The target was the bifunctional protein PyrR from an Elusimicrobiota bacterium: MKVILKKGQINKIIQTLAKKVVKKYKKLDNLVIIGIHTNGVYIAQRLIEMIKKLKNKTIKLGYLDITFYRDDIGYRKVIQQPKETKIDFDINEKDVLLVDDVLYTGRTIRAAMEQILELGRPKSISVLVLIDRGLRELPIYAEFVGKKIKTTPNQQIELFLKETNGNDTIVLYNKK

The starting binder was a nanobody of 112 residues: EVQLVESGGGLVQAGGSLRLSCVASGITLKDNLVAWYRQPPGNERDWVATIVGDETDYADSVKGRFTVSRDNAKNTLYLQMNSLEPEDTATYYCWDALDKIWGQGTLVTVSS

The site combined the target's N-terminal Met1, Val3 and Lys6 with the strands and loops running from Glu158 to Lys176. The nanobody's CDR2 lay against the N-terminal stretch, while CDR1 and CDR3 met target Met1 and Phe160. Its framework residues Tyr37 and Trp47 touched the target loop from Asn165 to Asn167. Numbering is sequential along each chain and follows no antibody scheme. All structures and effects came from computed predictions, and none was measured.

The first trial made A97G in CDR3, where the alanine had rested against target Met1 and Phe160. Predicted binding was better than for the starting design, and the variant became the baseline. Gly97 only grazed target Glu158 and Phe160. Binder Thr56 gained a backbone hydrogen bond to target Lys6, while binder Asp31 lost its own to target Met1. Removing the methyl group may have let the loop settle more comfortably.

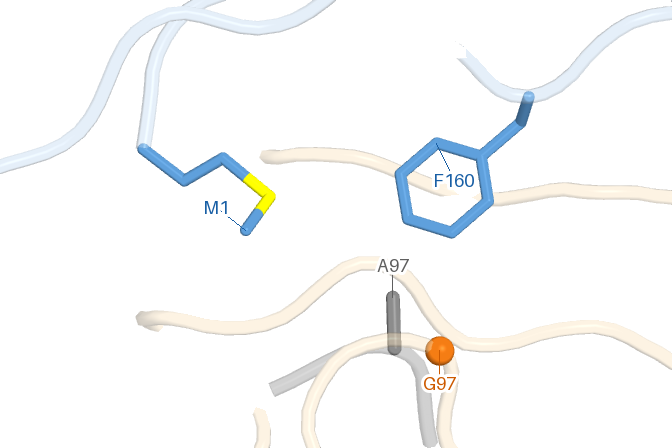
A97G beside target Met1 and Phe160, with the old side chain in gray, the new residue in orange and target residues in blue. In every panel, a dashed line is a polar contact in that particular model; a bond that most other predictions lack is treated as absent in the text.

Next came L98Y, at a CDR3 leucine that lay on target Met1 and Tyr173. Modelled binding went up, and the substitution was kept. Tyr98 held both contacts and also reached target Lys176, and the backbone bond between binder Asp31 and target Met1 returned. The longer, aromatic side chain probably covered more of this patch.

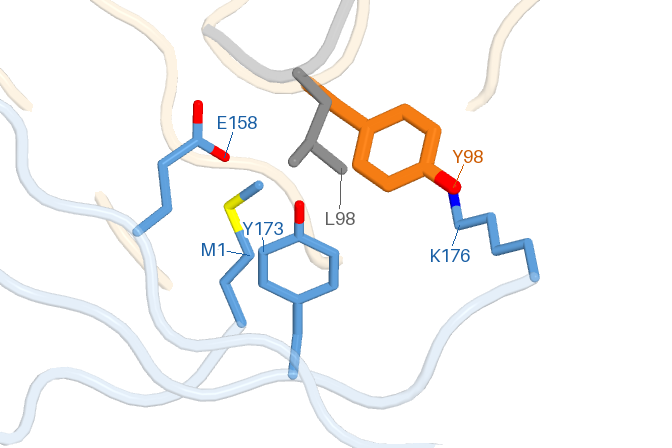
L98Y with target Met1, Glu158, Tyr173 and Lys176.

The third trial, V34L, changed a CDR1 residue with no stable contact to the target. The variant showed a large loss in predicted affinity. Leu34 made no lasting contact either, and the only gain was packing of binder Glu55 against target Lys6, so the contacts did not explain the loss. This position usually faces the nanobody's core, where a larger residue might shift the loops.

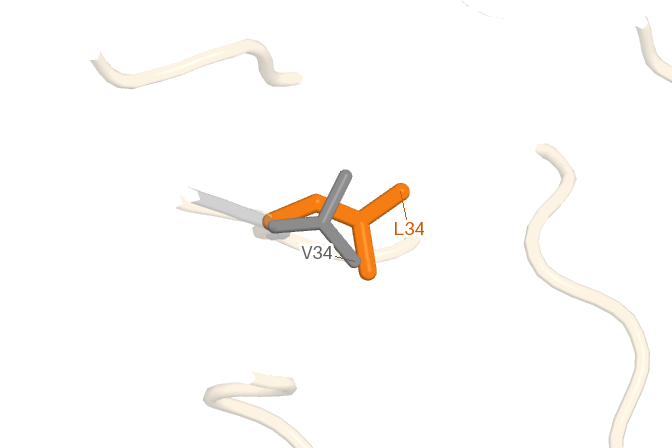
V34L, with no target residue near enough to be drawn.

V34L was then combined with Y98R and D99Y. Binder Tyr98 had covered target Met1, Tyr173 and Lys176. Neither Val34 nor Asp99 held the target steadily in this baseline, although Asp99 had paired with target Lys176 in the starting design. The three substitutions left a binder predicted to be about as good, and the baseline stood. Arg98 lay along target Met1 and Tyr173 and hydrogen-bonded to the backbone of target Asn174, while Leu34 and Tyr99 formed no stable contacts. The CDR3 changes apparently offset the cost of V34L, though their shares could not be separated.

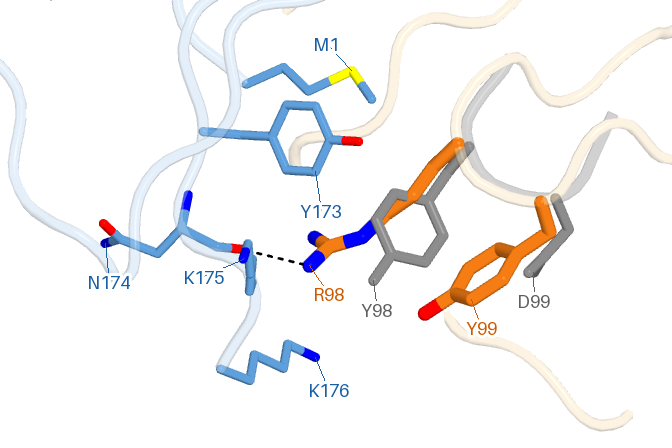
Y98R and D99Y with target Met1, Tyr173, Asn174, Lys175 and Lys176.

W95T replaced the CDR3 tryptophan that packed against target Phe160. It was expected to lower affinity sharply. The variant could not be placed on the target with confidence, so no new contacts could be read. A small, polar threonine probably could not stand in for a broad indole ring against the phenylalanine.

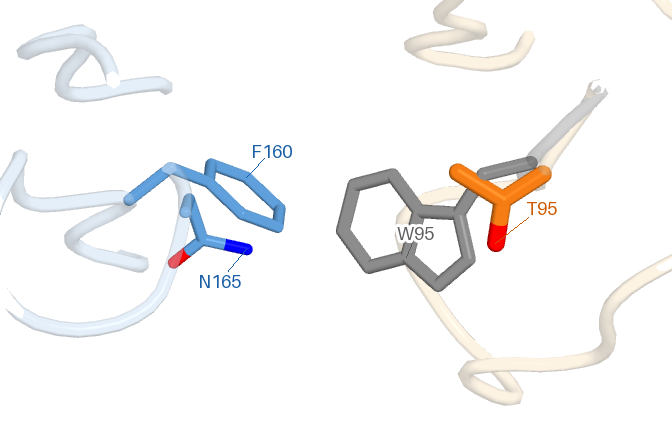
W95T laid onto the baseline pose, with target Phe160 and Asn165.

The sixth trial made G53N, E55D and D99Y together. In CDR2, Glu55 had touched target Val3 and formed a salt bridge with target Lys6, whereas binder Gly53 and Asp99 had no steady partners. Binding was predicted to be better, and all three substitutions joined A97G and L98Y in the baseline. Asn53 hydrogen-bonded to the backbone of target Met1, Asp55 kept the glutamate's contacts while also packing against target Lys6, and Tyr99 merely brushed target Lys176. The added hydrogen bond and a snugger fit of the shorter acid were plausible causes, but no substitution was tested alone.

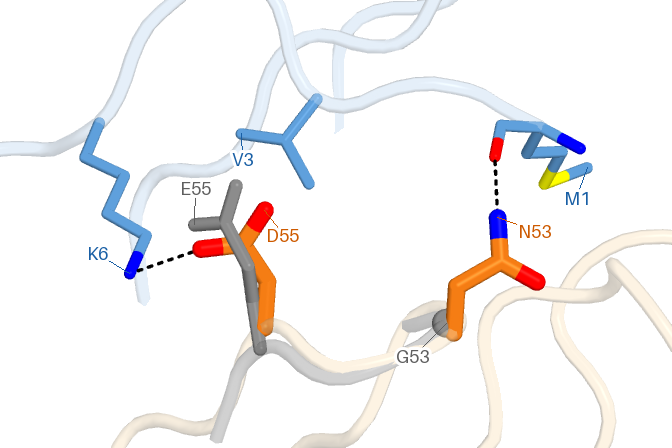
E55D and G53N with target Met1, Val3 and Lys6.

G97V put a branched side chain where the binder's glycine had lightly touched target Met1, Glu158 and Phe160. Computed binding went down steeply. Val97 packed against target Met1 and Phe160, but binder Asn32 lost its hydrogen bond to target Lys176, and binder Leu33 and Asp55 came away from target Phe160 and Val3, respectively. Since glycine had also outperformed alanine, bulk here seemed to wedge the surrounding interface apart.

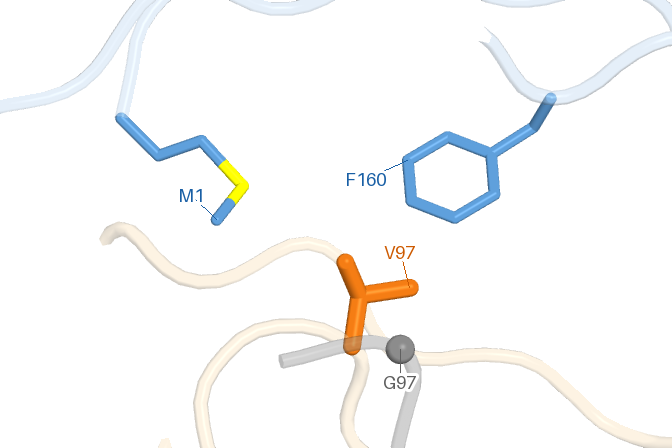
G97V with target Met1 and Phe160.

K100Y exchanged the CDR3 lysine that formed a salt bridge with target Glu158. The variant showed a large predicted loss in affinity, and no reliable binding arrangement emerged. Tyrosine cannot supply a positive charge, which suggested that this ion pair helped anchor CDR3.

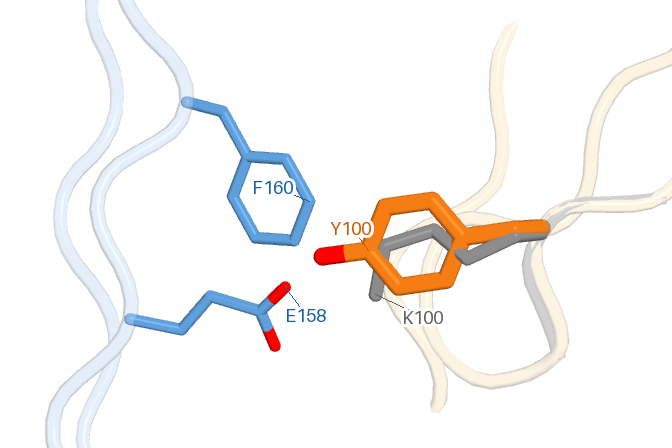
K100Y laid onto the baseline pose, with target Glu158 and Phe160.

The ninth trial combined N32Q, D55Y and G97P. Binder Asn32 had hydrogen-bonded to target Lys176, Asp55 had engaged target Val3 and Lys6, and Gly97 had skimmed the surface around target Phe160. Swapping them left a much weaker binder in the prediction, with its position on the target uncertain. Removal of the acid at 55, a rigid proline at 97 or a longer amide at 32 could each have contributed.

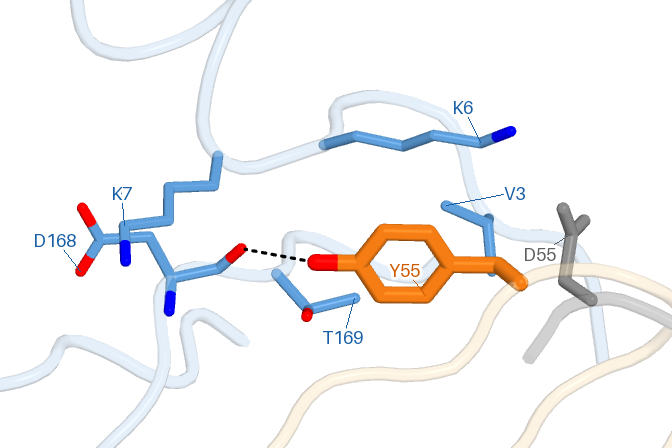
D55Y with target Val3, Lys6, Lys7, Asp168 and Thr169.

Y98N changed the binder tyrosine that lay across target Met1, Tyr173 and Lys176 and, in this baseline, also hydrogen-bonded to that lysine's backbone. It was expected to lower affinity greatly, and it yielded no dependable model of the complex. Asparagine was probably too short and polar to cover a patch that leucine, tyrosine and arginine had all reached.

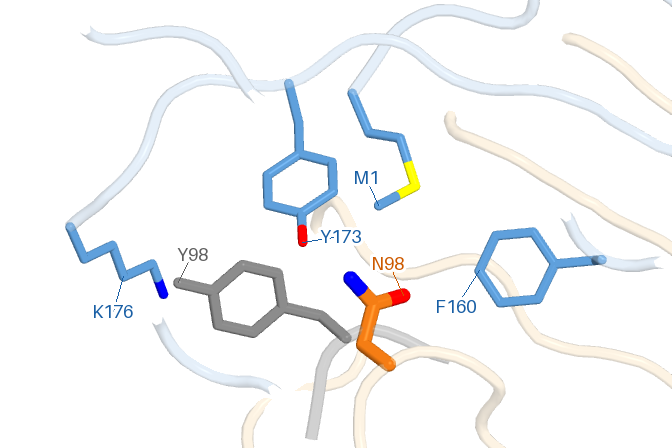
Y98N with target Met1, Phe160, Tyr173 and Lys176.

D57N turned a CDR2 aspartate, hydrogen-bonded to target Asn167, into its amide. Predicted binding was far worse than for the baseline. Asn57 scarcely met target Asn167, although binder Thr50 picked up a hydrogen bond to that residue. Because the two side chains are almost the same size, the loss pointed to the carboxylate's charge or its strength as a hydrogen-bond acceptor.

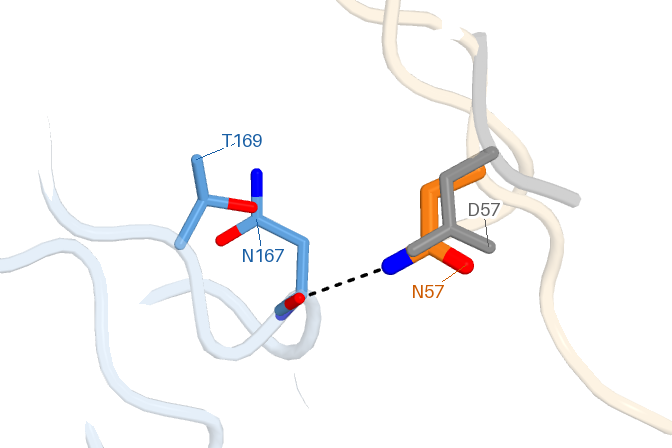
D57N with target Asn167 and Thr169.

D57S replaced the same partner of target Asn167 with a small side chain bearing a hydroxyl. Modelled binding again fell a long way. Ser57 made only glancing contact with target Lys6 and Asn167. Neither neutral polar replacement had preserved the hydrogen bond, which strengthened the case for aspartate.

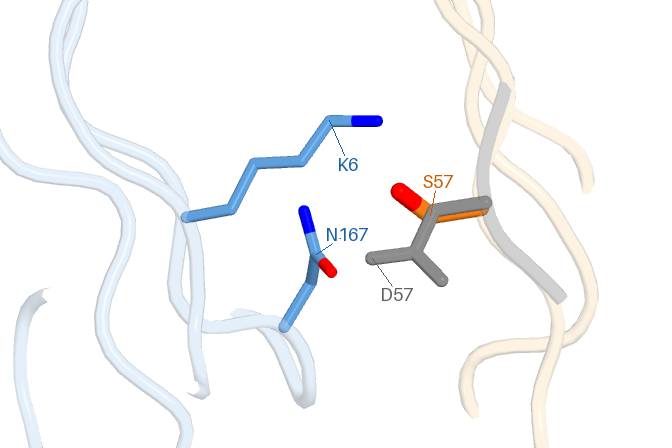
D57S with target Lys6 and Asn167.

The thirteenth trial made K30R, G97S and Y98E. Binder Lys30 had just reached target Lys176, Gly97 had sat lightly by target Met1, Glu158 and Phe160, and Tyr98 had spanned target Met1, Tyr173 and Lys176. The variant showed a large loss in computed affinity. It sat differently on the target, with Ser97 against target Glu158, Glu98 in a salt bridge with target Lys175, and Arg30 without a steady partner. The new ion pair apparently did not make up for the original fit, though this trial could not assign the loss to one substitution.

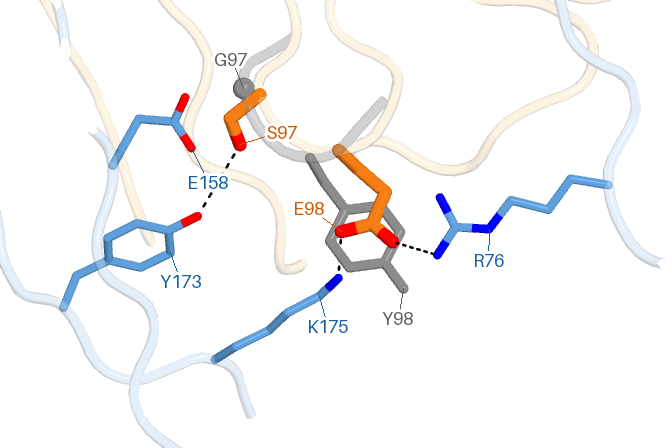
Y98E and G97S with target Arg76, Glu158, Tyr173 and Lys175, the baseline binder laid onto the variant's pose.

Y98E was then made alone, at the ring that rested on target Met1, Tyr173 and Lys176. It left the nanobody a far weaker predicted binder, with no trustworthy placement. This substitution was therefore enough by itself for a large loss, probably because a carboxylate suited the largely nonpolar patch poorly.

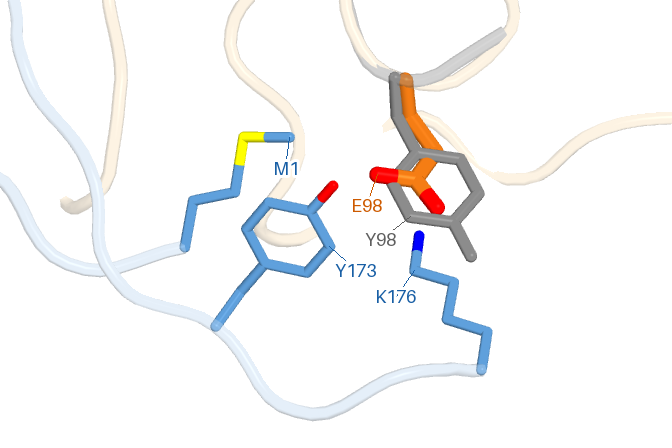
Y98E laid onto the baseline pose, with target Met1, Tyr173 and Lys176.

Another trial joined L33H, D55E and K100Y. Leu33 in CDR1 had packed against target Phe160 and Thr169, while binder Asp55 and Lys100 had paired with target Lys6 and Glu158, respectively. The set was expected to reduce affinity severely, and the complex could not be modelled confidently. K100Y had done as much alone, and glutamate at 55 had formed the salt bridge in earlier designs, so little could be concluded about His33.

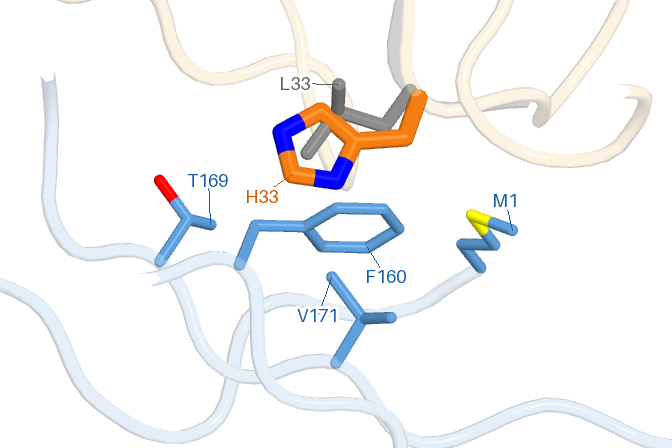
L33H laid onto the baseline pose, with target Met1, Phe160, Thr169 and Val171.

L33I, T56Q and W95Q followed. Binder Leu33 and Trp95 had both leaned on target Phe160, and Thr56 had made a backbone hydrogen bond to target Lys6. Binding was predicted to be much worse, and the binder's orientation was unresolved. Loss of the tryptophan was a likely cause, given W95T, but the other substitutions could not be excluded.

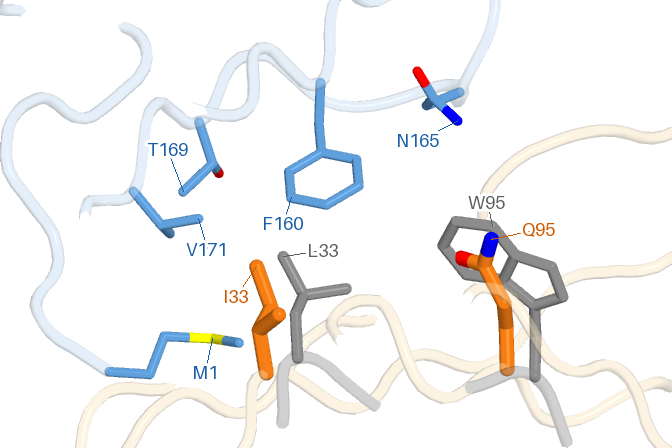
L33I and W95Q with target Met1, Phe160, Asn165, Thr169 and Val171.

The seventeenth trial combined N53W, G97Y and Y98F. Binder Asn53 had bonded to the backbone of target Met1, Gly97 had made only faint contacts around target Phe160, and Tyr98 had both covered its patch and bonded to the backbone of target Lys176. Predicted binding dropped heavily, and no reliable contacts could be assigned. A tyrosine at 97 fitted the earlier signs of crowding, although the other two substitutions also removed groups able to form those hydrogen bonds.

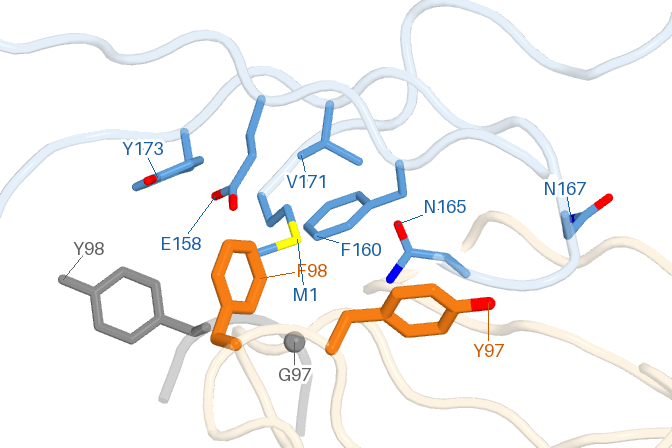
Y98F and G97Y with target Met1, Glu158, Phe160, Asn165, Asn167, Val171 and Tyr173.

The best design was the baseline set in the sixth trial, carrying G53N, E55D, A97G, L98Y and D99Y. It was predicted to bind far better than the starting nanobody, and its interface was modelled with confidence.

Its sequence was: EVQLVESGGGLVQAGGSLRLSCVASGITLKDNLVAWYRQPPGNERDWVATIVNDDTDYADSVKGRFTVSRDNAKNTLYLQMNSLEPEDTATYYCWDGYYKIWGQGTLVTVSS

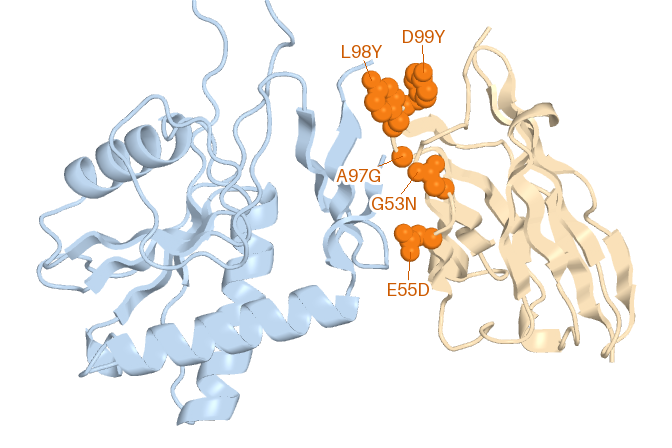
The whole final complex, with the target in pale blue, the binder in pale orange and the side chains that differ from the start as orange spheres.

Overall, the predictions favored a binder that covered the target's nonpolar residues and met the polar ones around them with matching partners. In CDR3, that meant a large aromatic Trp95 on target Phe160, Tyr98 across target Met1, Tyr173 and Lys176, a positive Lys100 opposite target Glu158, and glycine at 97. In CDR2, they favored Asp57 at target Asn167. They also favored Asn53 at the backbone of target Met1 and Asp55 at target Lys6, though only as a group with Tyr99. Binder Asp31, Asn32, Leu33, Tyr37, Trp47, Val52 and Thr56 completed the interface but were never varied singly. The predictions argued against bulk at 97, short polar or acidic residues at 98, a small polar residue at 95, removing the charge at 57 or 100, and making V34L on its own.